Fitting a minibinder to D,D-heptose 1,7-bisphosphate phosphatase

A protein surface that mixes nonpolar side chains with charges and exposed backbone poses a chemical problem. Covering the nonpolar atoms is favorable, but any polar group that loses its water in the process needs a new partner. The site considered here, a patch of helices and loops on D,D-heptose 1,7-bisphosphate phosphatase, is such a surface, and a 74-residue minibinder meets it with two helices and a loop.

Target sequence: MNKRPAVFFDRDGVLNHDIGYLYRKEDFQWIDGAIQAIKYFNDHGYWVFVITNQSGVARDFYCEADVRTLHSWMNQELGRHNAHIDDFYYCPHHTEGKIEQYRADCTCRKPKPGMILKAIAEWPINLNKSFIVGDRKSDLEAAQAAGLSGFLFKGGNLYDFIKERLEHAAI

Starting binder sequence: RTPTERFYYRLLGDLLEAYSAAYELGDYELAEKVMMTFVAIANASPEDVSQELKDEGMELIERAREGLREAARR

A model of the two together, with the target as the first chain:
């Protein structure tokens, strides 16, 4: 089975506008260029993953089913654009969580690499050409721990940001 | 999947479990060794993983499993 490069997207602040503890589709707003960026990678032989810290689960603001429902809805919306995310990885934990089940110093919450490692163990990924796109230092730290490069998105159009970075890497 | 590919992904999956186990046990030296071995294996194609890396991976997995068994007895 041939390995393919992967792009790992943080969700909040990268694919969608971050409103804090987003779990409802009615509150979801795509970042400009996010759908186009996902489709570009779909069309160019990349696996496309989401890796997202969702401490709202530990804090009892929403449940894991809410997270999965939102992610399913995201893929339905992407499907209308002939795009898709191959898999979503989320961390429901936080050391200060209200719910005992999720109050943990886990291995999956970024900056730890556990979500990235799980994708590597489940999918045939070519690590040399793989990278993360995040908007926080913890995203880049998770990438580094997993042996991946990363780009720090600071707003604007996500597709334009990515295309500029890919052009520089090709140089 | 070929038998080599099946072993490769099983080894990576077992190493991920070992990483989590080492962290749960508070054995951060073991967790670091497991992580380094995971990344080294993941950067190689299934056919190119050295026997040394395979042996190291299996040993680290057993160390993590034994640690959990010891913790459960206490």
């Amino acid at each position: 089975m041939n390995k393919r490069p992967a792009v790992f997207f943080d969700r909040d602040g990268v694919l969608n506008h971050d409103i804090g503890y987003l779990y409802r589709k009615e509150d979801f707003q795509w970042i400009d260029g996010a759908i186009q960026a996902i489709k570009y990678f779909n069309d160019h032989g990349y696996w496309v993953f989401v890796i997202t810290n969702q401490s709202g689960v530990a804090r009892d603001f929403y449940c894991e089913a809410d997270v999965r429902t939102l992610h399913s809805w995201m893929n339905q919306e992407l499907g209308r654009h002939n795009a898709h995310i191959d898999d979503f990885y989320y961390c429901p934990h936080h050391t200060e969580g209200k719910i005992e089940q999720y109050r943990a110093d886990c291995t999956c919450r970024k900056p730890k690499p556990g979500m990235i490692l799980k994708a590597i163990a489940e999918w045939p990924i070519n690590l040399n050409k793989s990278f993360i796109v995040g908007d926080r230092k913890s995203d880049l730290e998770a990438a580094q721990a997993a042996g991946l490069s990363g780009f720090l998105f600071k707003g604007g159009n996500l597709y334009d940001f990515i295309k500029e970075r890919l052009e520089h890497a090709a140089i | 999947r070929t038998p080599t590919e099946r072993f490769y992904y099983r080894l990576l999956g077992d190493l991920l479990e070992a990483y989590s186990a080492a962290y749960e046990l508070g054995d951060y030296e073991l967790a670091e060794k497991v992580m380094m071995t995971f990344v080294a294996i993941a950067n190689a194609s299934p056919e190119d993983v050295s026997q040394e890396l395979k042996d190291e991976g299996m040993e680290l997995i057993e160390r993590a499993r034994e640690g959990l068994r010891e913790a459960a007895r206490r």

All structures and binding outcomes here come from computation, not from measurement.

Q: In the first helix of the starting binder, Tyr9 rests against the target's Pro124. What does Y9P do?

A: The variant is predicted to bind far worse than the starting design and is set aside. It has no reliable modelled position on the target. Proline lacks the amide hydrogen that a helix uses for backbone bonding, so it probably distorts the helix as well as removing the aromatic contact.

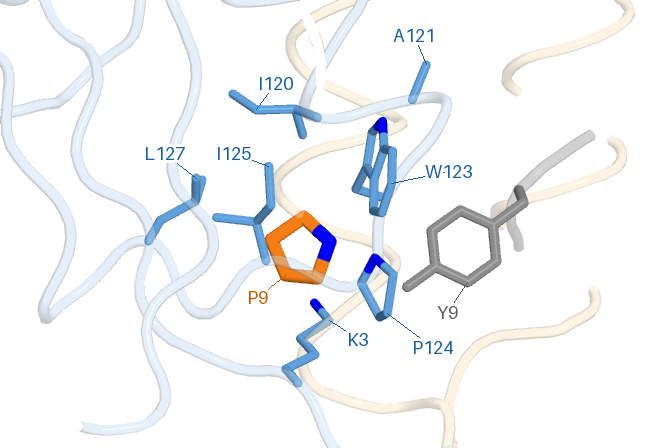
Y9P is overlaid on the earlier design's pose near Ala121, Trp123 and Pro124 of the target, with the old side chain gray, the new one orange and target residues blue. Here and below, any dashes link polar atoms that lie close in one sampled model; the text follows the consensus of the predictions, so the two can differ.

Q: The binder's Tyr8 lies against the target's Lys3 and forms a hydrogen bond with it. How does Y8D compare with the starting design?

A: It is predicted to bind far worse, so Tyr8 stays. No trustworthy arrangement of the complex emerges. Aspartate could in principle pair with lysine, but it is much shorter than tyrosine and likely supplies neither the reach nor the broad packing surface of the ring.

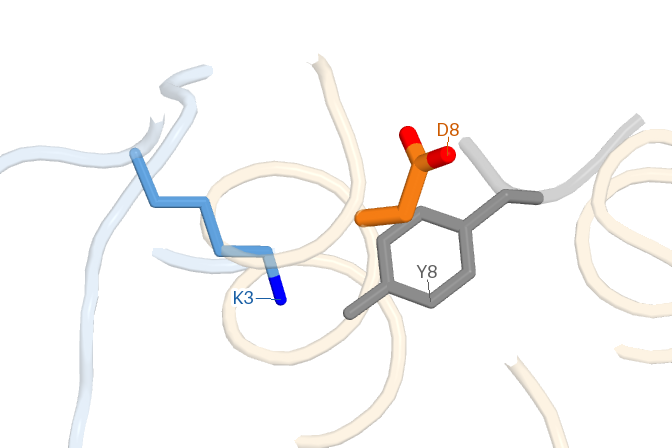
Y8D is superimposed on the earlier design's pose beside the target's Lys3.

Q: Asn43, in the binder's second helix, touches the target's Leu127. What follows from N43K?

A: This variant is predicted to bind better and becomes the best design so far. Lys43 keeps the contact with Leu127 and also reaches the target's Gly147, while the binder's Met35 loses contact with the target's Leu117. The longer lysine chain may cover more of the target's loops while leaving its charge in water.

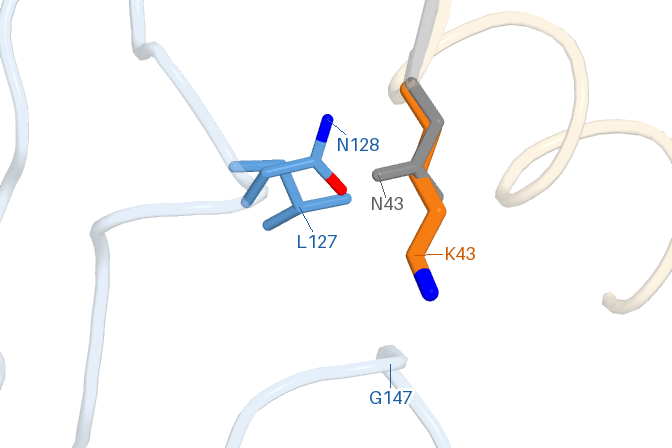
N43K is shown with the target's Leu127, Asn128 and Gly147.

Q: With Lys43 in place, the binder's Tyr23 lies against the target's Asp105, Thr107 and Lys112, and hydrogen-bonds to Asp105 and Lys112. What is the effect of Y23F?

A: Predicted binding is far worse than for the best design so far, and the change is dropped. The variant cannot be placed on the target with confidence. Phenylalanine differs only in lacking the hydroxyl, which suggests that a ring in this charged neighborhood needs a polar tip.

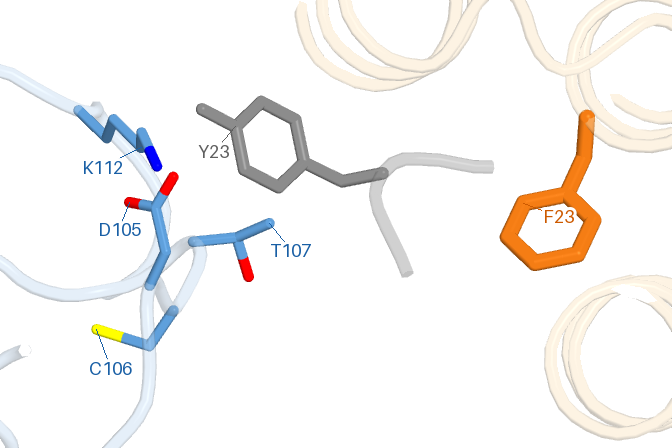
Y23F is laid onto the earlier design's pose among the target's Asp105, Cys106, Thr107 and Lys112.

Q: In the best design so far, Met35 of the second helix contacts the target's Pro113 and Ala145. How does M35R fare?

A: The variant is predicted to bind far better, so M35R is carried forward alongside N43K. Arg35 sits against Ala145 and forms a hydrogen bond to its backbone, and the binder's Tyr19 gains a contact with Pro113. Arginine probably suits this spot because its carbon chain can pack much as methionine does, while its tip can donate to a backbone carbonyl.

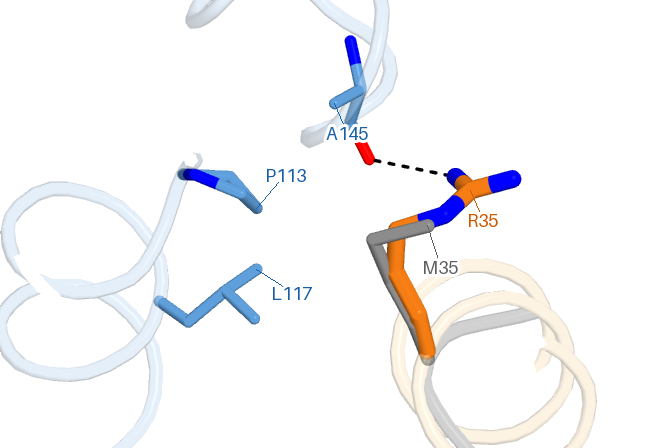
M35R appears with Pro113, Leu117 and Ala145 of the target.

Q: The binder's Tyr9 now lies against the target's Met1 and Ala121. What happens with Y9R?

A: It is predicted to bind worse, and tyrosine is retained. Arg9 forms hydrogen bonds to the backbone of the target's Ile120, Ala121 and Trp123, but the ring's packing is gone. A plausible reading is that these bonds, which must compete with water, do not repay that loss.

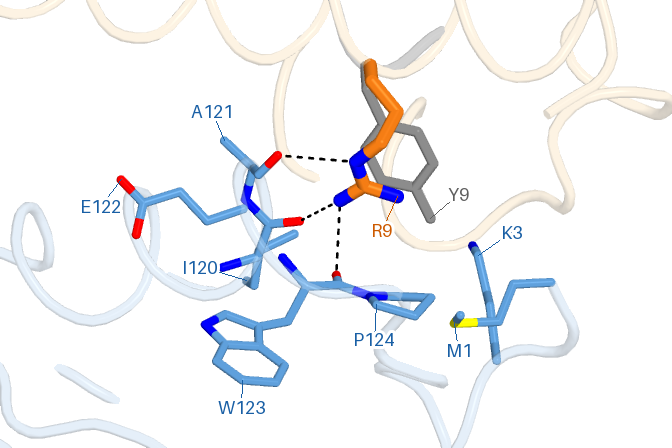
Y9R is drawn with target residues including Met1, Ile120, Ala121 and Trp123.

Q: Leu12, in the binder's first helix, meets the target's Ala121. What does L12Q bring?

A: With glutamine here, the design is predicted to bind far worse, and the change is not kept. There is no dependable bound structure to inspect. The methyl side chain of alanine cannot form hydrogen bonds, so the glutamine amide may be left without a partner in a nonpolar spot.

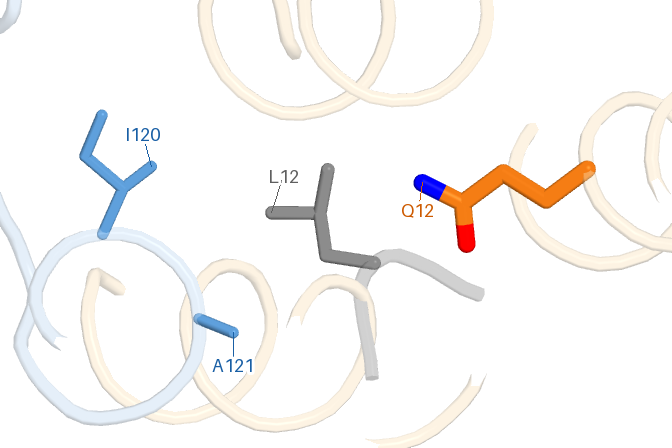
L12Q is overlaid on the earlier design's pose next to the target's Ile120 and Ala121.

Q: One helical turn along, the binder's Leu16 touches the target's Leu117 and Lys118. How does L16Q compare with the best design so far?

A: The two are predicted to bind about equally well, and Leu16 stays. Gln16 touches the same target residues, and the binder's Tyr9 picks up a contact with the target's Pro124. Position 16 may be more open to water than position 12, letting glutamine pack with its carbon chain while its amide stays solvated.

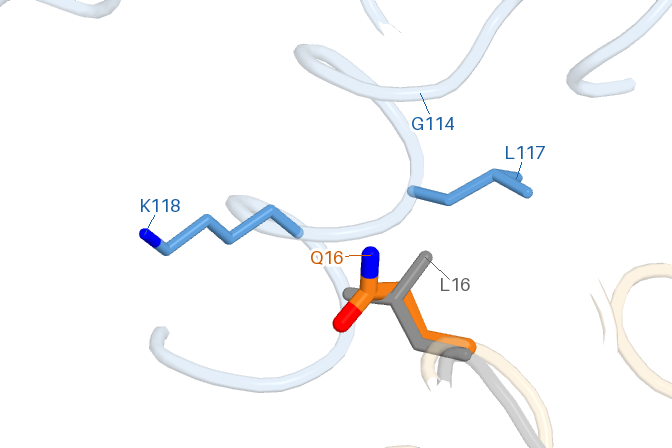
L16Q is shown near the target's Gly114, Leu117 and Lys118.

Q: The binder's Tyr9 still contacts the target's Met1 and Ala121 in the best design so far. What is the result of Y9K?

A: The lysine variant is predicted to bind worse and is set aside. Lys9 only grazes the target's Ala121 and Glu122, without forming a salt bridge to the glutamate. Taken with the arginine and proline variants, this suggests that the position benefits from a broad ring on an intact helix.

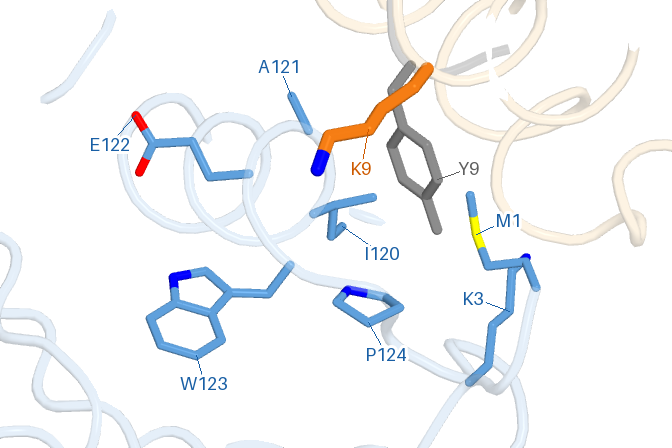
Y9K appears among target residues including Met1, Ala121, Glu122 and Pro124.

Q: The binder's Leu12 has the target's Ala121 as its packing partner. What does L12Y do?

A: This variant is predicted to bind far worse, so leucine remains. The modelling finds no convincing placement for the binder. Tyrosine is larger and more rigid than leucine and has a polar tip, so it may not fit where the binder's helix approaches the target's.

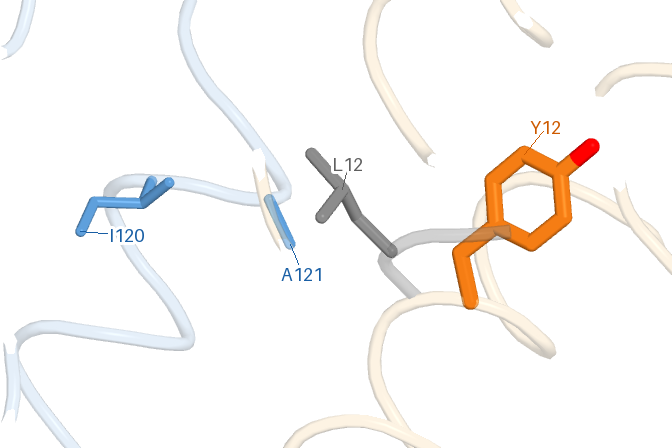
L12Y is drawn with the target's Ile120 and Ala121.

Q: Tyr19, in the binder's first helix, spans the target's Thr107, Pro113 and Leu117. How does Y19H fare?

A: Histidine gives a design that is predicted to bind worse, and it is not adopted. His19 touches only Thr107, and the binder's Ser20 loses its hydrogen bond to that residue. The smaller, more polar ring seems unable to cover the nonpolar surface of Pro113 and Leu117.

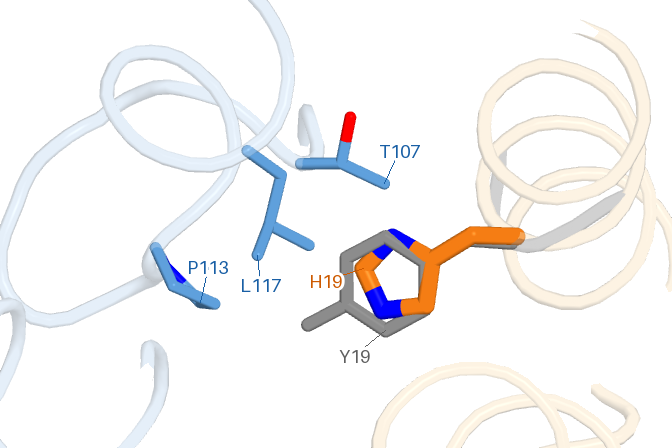
Y19H is shown against the target's Thr107, Pro113 and Leu117.

Q: Ser45, in the loop after the binder's second helix, makes only glancing contact with the target's Lys3. What comes of S45D?

A: The variant is predicted to bind better, and S45D joins N43K and M35R in the best design so far. Asp45 also just brushes Lys3, so the contacts do not explain the gain. Longer-range attraction between the opposite charges is one possibility.

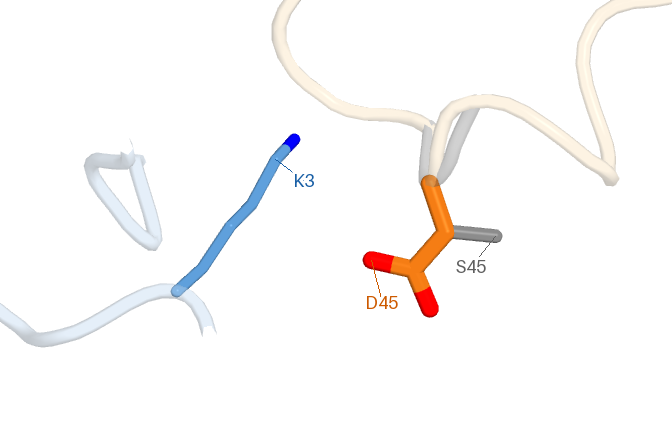
S45D is pictured beside the target's Lys3.

Q: With Asp45 present, the binder's Tyr19 still covers the target's Thr107, Pro113 and Leu117. What does Y19H do in this setting?

A: It is again predicted to bind worse, and Tyr19 is kept. As before, His19 retains only the Thr107 contact, and the hydrogen bond from the binder's Ser20 to Thr107 disappears. The loop change apparently does nothing to relieve the need for a larger ring here.

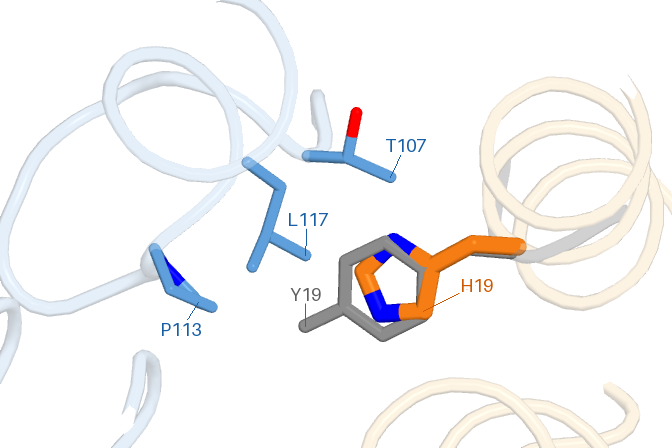
Y19H is seen with Thr107, Pro113 and Leu117 of the target.

Q: Leu12 of the binder continues to rest on the target's Ala121. What is the effect of L12V?

A: Compared with the best design so far, the variant is predicted to bind worse, and it is dropped. Val12 still touches Ala121, but the binder's Phe38 no longer does. Valine is shorter and less favorable in a helix, and it may loosen the surrounding packing. The penalty is milder than with glutamine or tyrosine, consistent with a preference for a nonpolar side chain of about leucine's size.

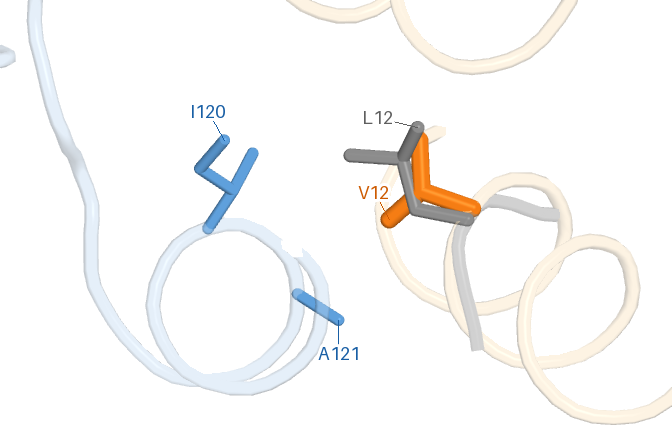
L12V appears next to the target's Ile120 and Ala121.

Q: Pro46, in the binder's loop, scarcely reaches the target's Lys3. What happens with P46W?

A: Predicted binding is about the same, so Pro46 stays. Trp46 lies against Lys3, and the binder's Asp45 forms a salt bridge with that lysine, but the binder's Glu5 loses its hydrogen bond to the backbone of the target's Met1. The gains and the loss may roughly cancel.

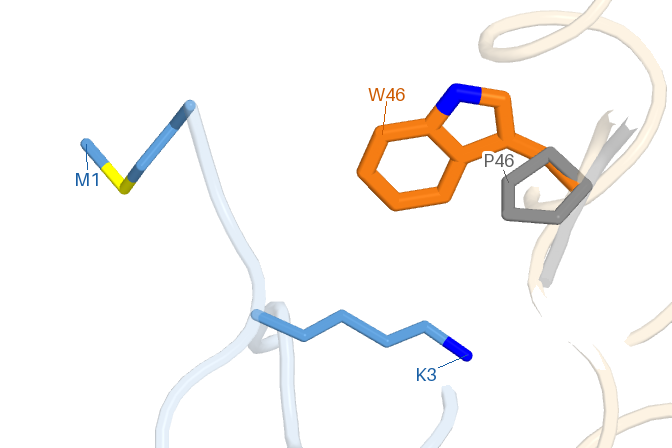
P46W is shown with the target's Met1 and Lys3.

The best design overall carries M35R, N43K and S45D. It is predicted to bind far better than the starting design, and its interface is modelled with confidence.

Final binder sequence: RTPTERFYYRLLGDLLEAYSAAYELGDYELAEKVRMTFVAIAKADPEDVSQELKDEGMELIERAREGLREAARR

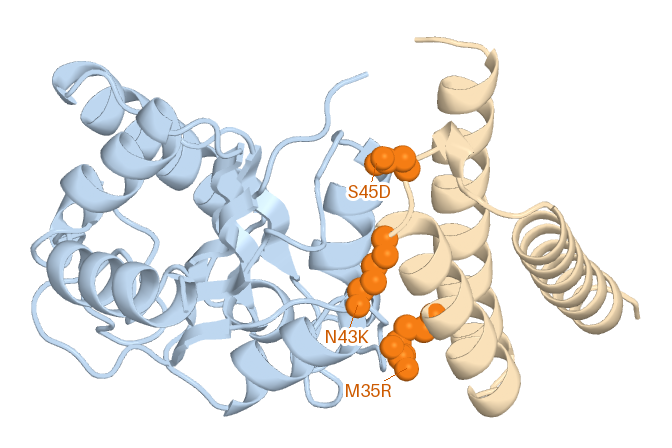
The whole final complex shows the target in pale blue and the binder in pale orange, with the side chains that differ from the start as orange spheres.

For this target, the predictions favor a nonpolar center with polar groups around it. In the center, the binder's Leu12, Tyr19 and Phe38 together cover the target's Pro113, Leu117, Ile120 and Ala121. Position 12 does best with a leucine-sized nonpolar side chain and position 19 with a large aromatic ring, while the role of Phe38 is inferred from its contacts alone. Tyrosine is also favored at binder position 8, against the target's Lys3, at position 9, against Ala121, and at position 23, against Thr107 and Lys112. The Tyr23 hydroxyl appears important, although its hydrogen bonds are absent from the final model.

Around that center, the predictions favor arginine at binder position 35 to reach the backbone of the target's Ala145, lysine at 43 to lie along the target's Leu127 and Gly147, and aspartate at 45 near the target's Lys3. Glutamine at binder position 16 and tryptophan at 46 are tolerated without predicted gain. The choices to avoid in the binder are proline or a long, positively charged side chain at 9, aspartate at 8, a polar, oversized or shortened side chain at 12, histidine at 19, and a ring without its hydroxyl at 23.